Biochemist: How does an antibody grip a surface where small greasy side chains sit among charged ones, beside an exposed strand and a polar tail? That is the problem posed by this SRPBCC family protein from Nocardia brasiliensis.

The target: MASVRKELVVDADPAEIWDIIRDFADGPTRMAPGFAVRSALAEPGYRVVDFADGSVLRERLVVIEENERRFVYSIVGGSVTPEHNNACMQVFPHGDGQTRFVWTHDVLPDALAEPFGAAMDNGLAVFGRSISTSTL

The starting heavy and light variable domains: VH: QVQLQQWGAGLLKPSETLSLTCAVYGVSISSSFLYWIRQPPGKGLEWIGEILNGVFPYYNPSLKSRVTISVDTSKNQFSLKLSSVTAADTAVYYCARTGVEESDEILILKSIWGQGTMVTVSS VL: DIQMTQSPSSLSASVGDRVTITCRASQSVYRGLNWYQQKPGKAPKLLIYAAKRLQSGVPSRFSGSGSGTDFTLTISSLQPEDFATYYCQQPHSNPPTFGQGTKLEIK

Structural biologist: All structures and binding outcomes here are computed, not measured. Numbering is sequential along each chain, and each round is compared with the template, the best design so far.

Biochemist: Heavy F33 rests on target helix residues A125, V126 and R129, while light Q89 grazes the tail at T135 and L136. Is predicted binding better after heavy F33L with light Q89F?

Structural biologist: No, it's worse. No reliable pose emerges, and either swap could be responsible.

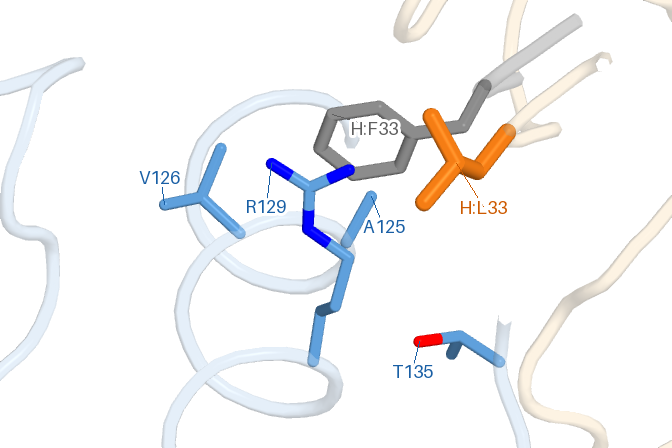
Heavy F33L laid onto the template's pose near target A125, V126 and R129, with the old side chain gray, the new orange and the target blue. These views use one predicted model apiece and draw its polar contacts as dashes; the discussion ignores those that don't recur across predictions.

Biochemist: Heavy L52 brushes target V126, and light P91 brushes the tail. True or false: heavy L52Y with light P91Y is predicted to bind about like the template.

Structural biologist: False; far worse, with an uncertain pose. Two bulky rings may crowd the interface.

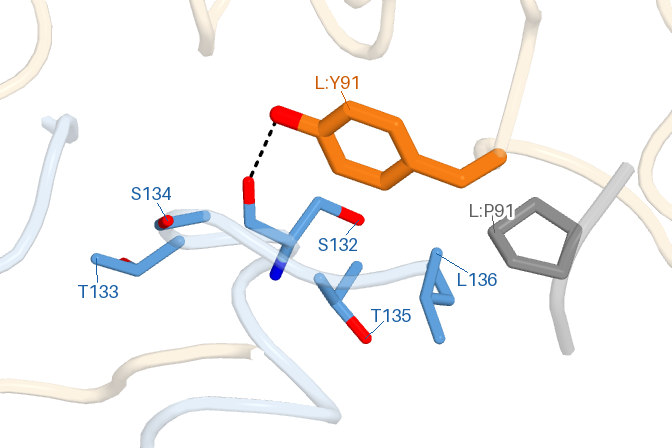
Light P91Y beside target S132 through L136.

Biochemist: Heavy E50 forms a salt bridge with target R129. Is E50Q a good or bad idea?

Structural biologist: Bad; predicted binding drops, and the pose is unsettled. Glutamine keeps the size but loses the charge, so the charge probably matters.

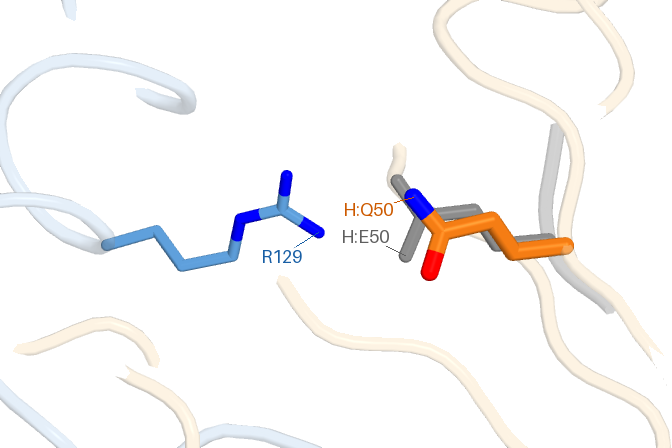
Heavy E50Q laid onto the template's pose near target R129.

Biochemist: Heavy T98 touches target T135. Light Y49 hydrogen-bonds to target D11 and touches S134. Does heavy T98V with light Y49F enhance binding?

Structural biologist: No, it sharply reduces predicted binding, leaving no dependable pose. Each swap removes a hydroxyl facing polar surface, and either loss might be costly.

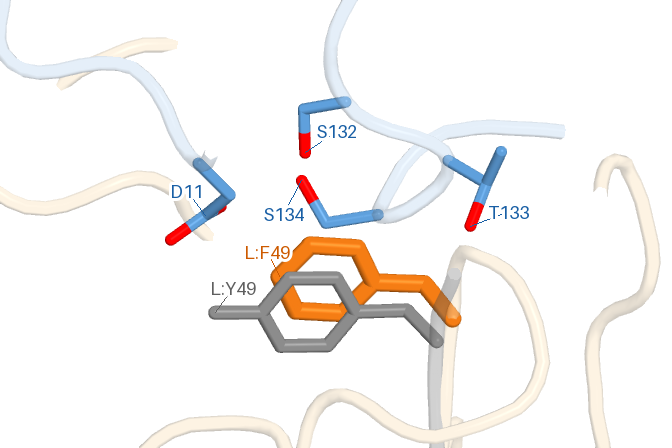
Light Y49F laid onto the template's pose near target D11 and S134.

Biochemist: Heavy F33 lies on the helix, and light H92 on target T133. Is heavy F33Y with light H92T beneficial, detrimental or neutral?

Structural biologist: Detrimental, as modelled. The pose is too uncertain to tell the swaps' effects apart.

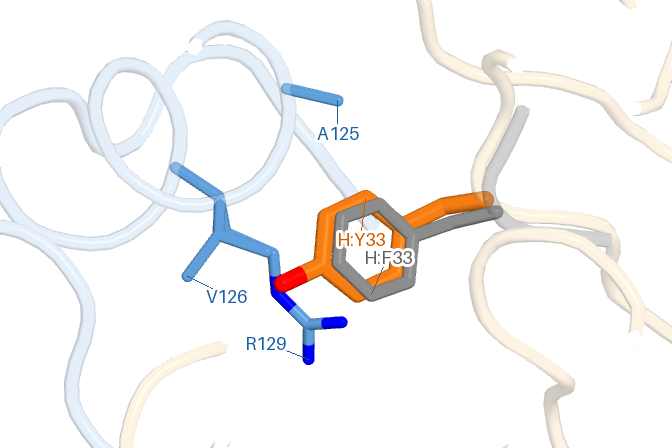
Heavy F33Y by target A125, V126 and R129.

Biochemist: Back to heavy L52, at the edge of target V126. Does L52F strengthen the hold?

Structural biologist: Yes, predicted binding strengthens greatly. The ring covers target N122, A125 and V126, although heavy N53 leaves N122. It seems to fill space leucine leaves open. The earlier tyrosine may have suffered from its hydroxyl or its partner swap. L52F enters the template.

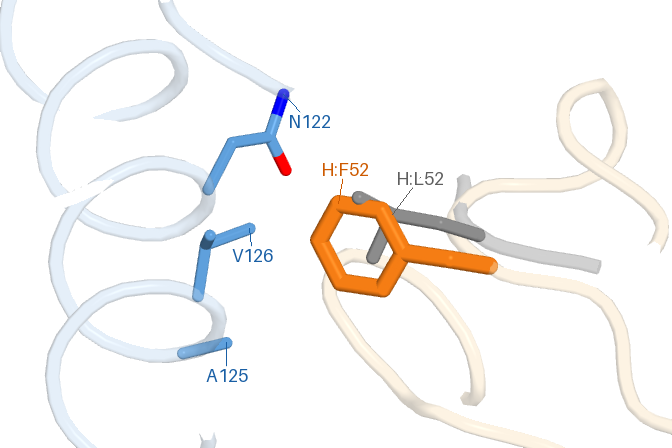
Heavy L52F with target N122, A125 and V126.

Biochemist: Heavy F56 leans on A52 in a target loop. Is binding better after F56M?

Structural biologist: No, it's predicted to be worse. Methionine reaches target G34 and A52, while heavy CDR3 contacts shift along the strand. A flat ring may suit this loop better than a flexible chain.

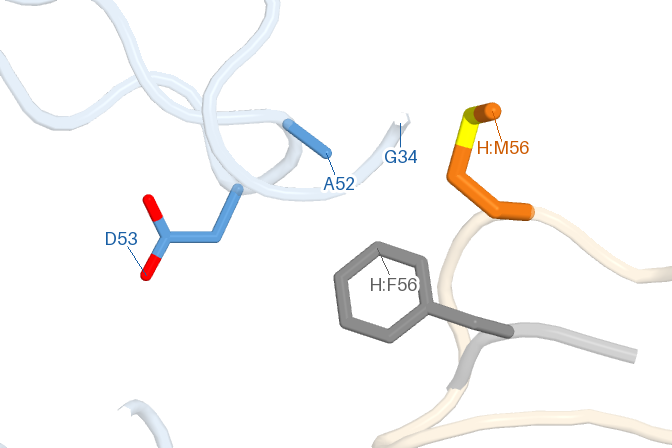
Heavy F56M near target G34, A52 and D53.

Biochemist: Heavy F33 still spans target A125, V126 and R129. My claim is that F33W binds about equally.

Structural biologist: False; it's far worse in the prediction. Tryptophan keeps V126 and R129 but loses A125, suggesting that the larger ring fits poorly.

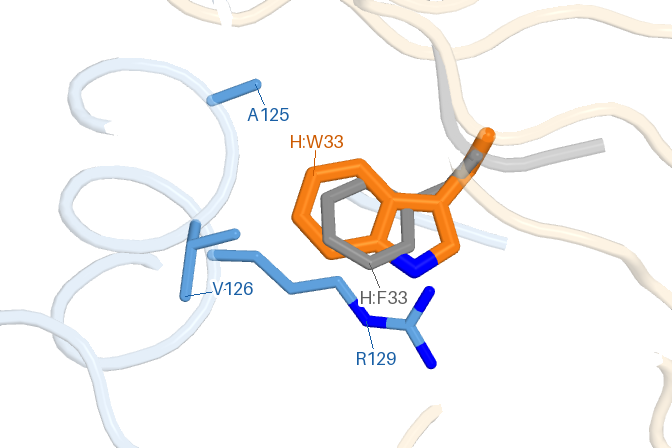
Heavy F33W against target A125, V126 and R129.

Biochemist: Heavy A96 just reaches target L136. Is A96Y a good idea?

Structural biologist: Neither good nor bad; computed binding holds steady. Tyrosine packs on L136 and hydrogen-bonds to its backbone, but heavy S111 loses a bond to target S134. Gains and losses may cancel, and alanine stays.

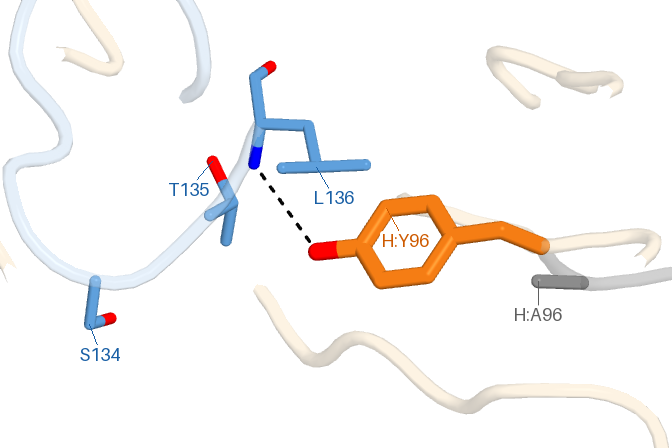
Heavy A96Y beside target S134, T135 and L136.

Biochemist: With heavy A96 near target L136 and light P91 against T133, does heavy A96R plus light P91N enhance binding?

Structural biologist: No, predicted binding falls steeply, with no trustworthy pose. Burying either polar group by the tail could be expensive.

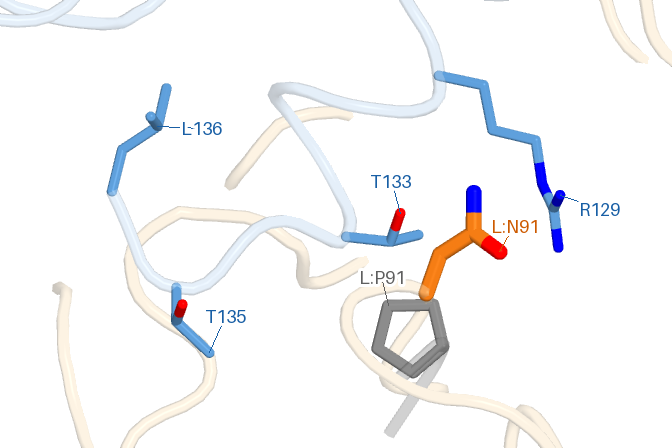
Light P91N near target R129, T133, T135 and L136.

Biochemist: Heavy V100 sits between target L8 on the strand and A125 on the helix. Which label fits V100L?

Structural biologist: Beneficial, by prediction. Leucine trades L8 for D121 and L124 and keeps A125, while heavy L107 adds a backbone hydrogen bond to target E7. Longer reach along the helix probably helps. V100L is carried forward.

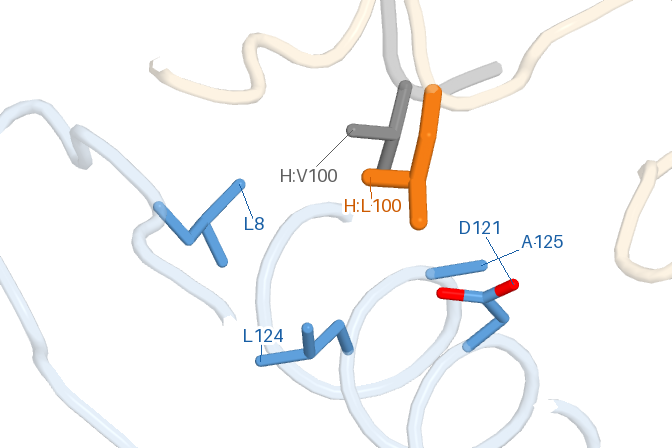
Heavy V100L among target L8, D121, L124 and A125.

Biochemist: Heavy L100 now holds that helix patch, and heavy L109 touches target G128 and R129. Does L100V with L109I strengthen binding?

Structural biologist: No, predicted binding stays roughly where it was. Valine returns to target L8, and isoleucine meets A125, G128 and T135. Since valine alone does worse than leucine, isoleucine may be compensating. Both leucines stay.

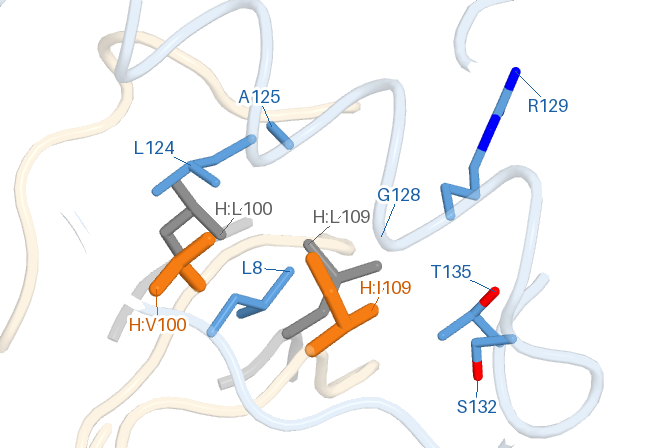
Heavy L109I and L100V near target L8, L124, A125, G128 and T135.

Biochemist: Heavy F52 covers target N122, A125 and V126, and heavy F56 touches A52 and D53. Is binding better after F52L with F56Y?

Structural biologist: No, it's predicted to be much worse. Leucine retains only V126; tyrosine hydrogen-bonds to the A52 backbone but loses D53. Undoing L52F could explain the drop, so tyrosine's own effect is unclear.

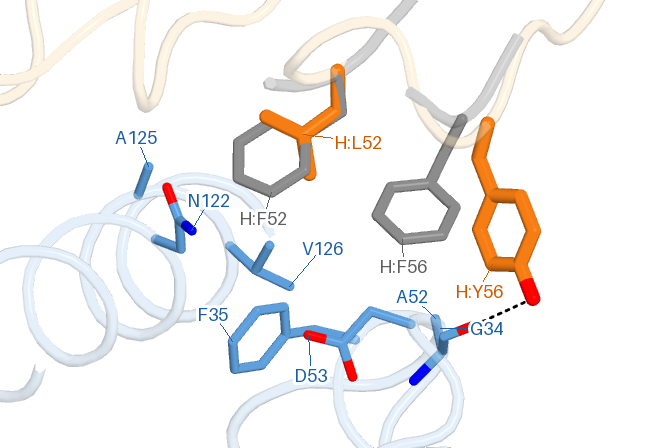
Heavy F52L and F56Y near target A52, D53, N122, A125 and V126.

Biochemist: Light N94 has no lasting target contact. True or false: N94Y and the template bind about equally.

Structural biologist: True, as modelled. Tyrosine finds no steady partner either, and isn't kept.

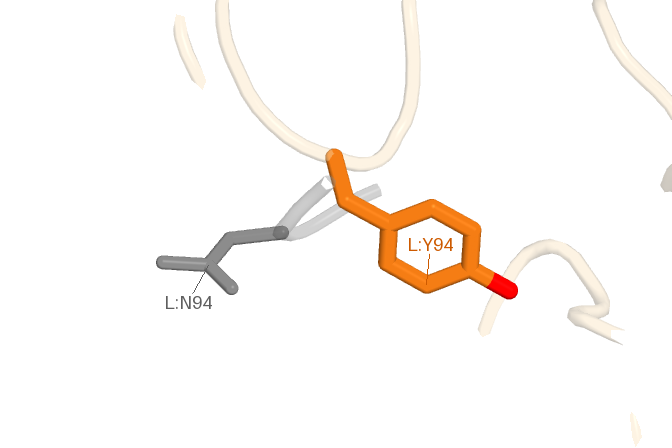
Light N94Y, with no target residue close enough to draw.

Biochemist: Heavy I106 rests on target strand residues E7 and V9. Good or bad idea, I106A?

Structural biologist: Neither; predicted binding holds. Alanine keeps E7 and loses V9, so bulk here appears dispensable. The template retains isoleucine.

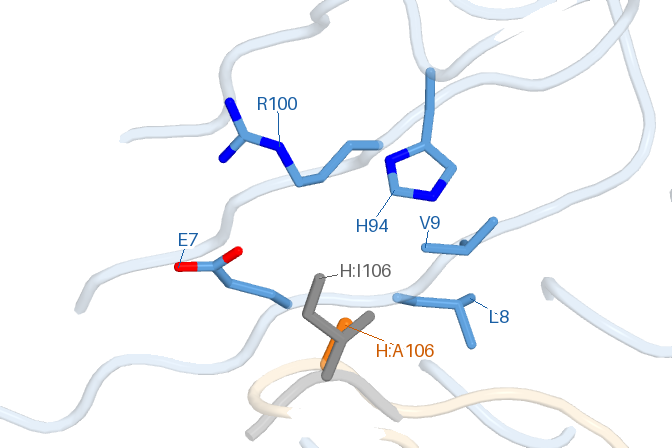
Heavy I106A beside target E7, L8 and V9.

Biochemist: Heavy T98 packs against target T135. Does T98E enhance binding?

Structural biologist: No, computed binding is essentially unaltered. Glutamate touches target R129 and hydrogen-bonds to S134 and T135, but light N34 loses its bonds to the T133 and T135 backbone. The tail seems merely to exchange partners, and threonine stays.

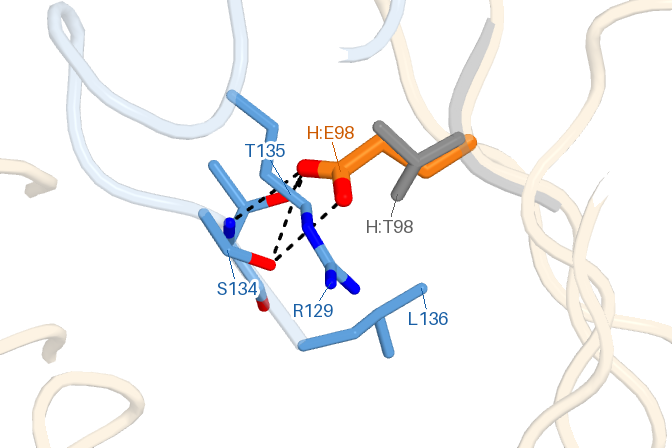
Heavy T98E with target R129, S134 and T135.

Biochemist: Heavy I108 skims target L8 and V9, and light P91 touches T133 and L136. How would you label heavy I108Y with light P91M?

Structural biologist: Beneficial in the prediction, and both are kept. Tyrosine packs on V9 and methionine on T133, though several contacts with L136 disappear. Better coverage of the strand may help, but neither swap is tested alone.

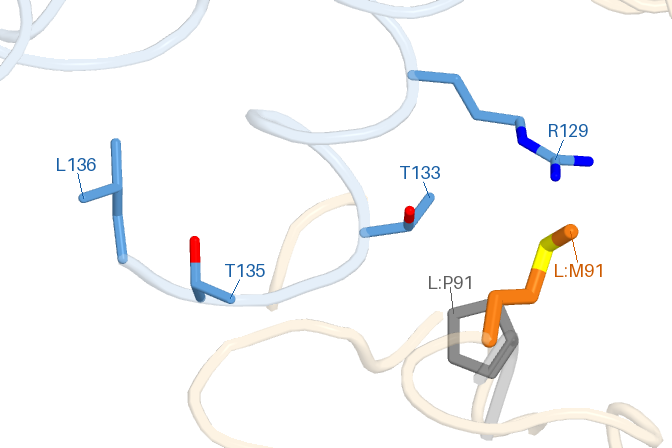
Light P91M near target R129, T133, T135 and L136.

Biochemist: Which design is best overall?

Structural biologist: The one carrying heavy L52F, V100L and I108Y with light P91M. Its modelled interface is confident, and it is predicted to bind far better than the start.

Its sequences: VH: QVQLQQWGAGLLKPSETLSLTCAVYGVSISSSFLYWIRQPPGKGLEWIGEIFNGVFPYYNPSLKSRVTISVDTSKNQFSLKLSSVTAADTAVYYCARTGLEESDEILYLKSIWGQGTMVTVSS VL: DIQMTQSPSSLSASVGDRVTITCRASQSVYRGLNWYQQKPGKAPKLLIYAAKRLQSGVPSRFSGSGSGTDFTLTISSLQPEDFATYYCQQMHSNPPTFGQGTKLEIK

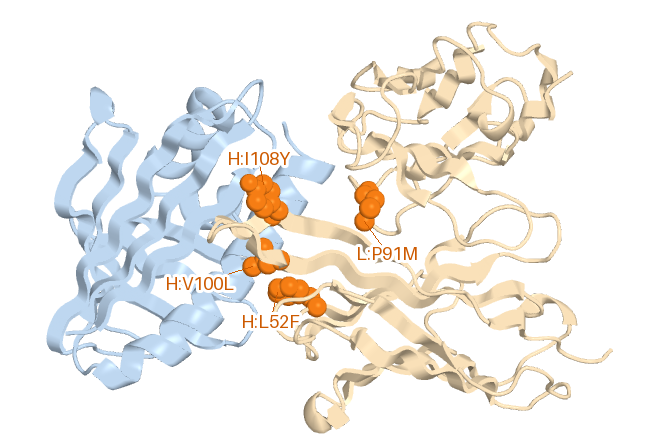
The final complex, with the target pale blue, the binder pale orange and the changed side chains as orange spheres.

Biochemist: So what does this target want?

Structural biologist: The predictions favor close hydrophobic coverage of its helix around A125 and V126, with phenylalanines at heavy 33 and 52 and leucine at heavy 100, or valine there alongside isoleucine at heavy 109. They favor a negative charge at heavy 50 facing target R129, and phenylalanine at heavy 56 against the A52 loop. Heavy L107 pairs with the target strand through its backbone, while light Y49 and R53 meet target D11. Tyrosine at heavy 108 and methionine at light 91 are supported only as a pair.

Avoid tryptophan at heavy 33, leucine at heavy 52, methionine at heavy 56 and neutralizing heavy E50, and be wary of removing the hydroxyls of heavy T98 and light Y49 together. Extra hydrogen bonds from heavy 96 or 98 to the tail bring no predicted gain.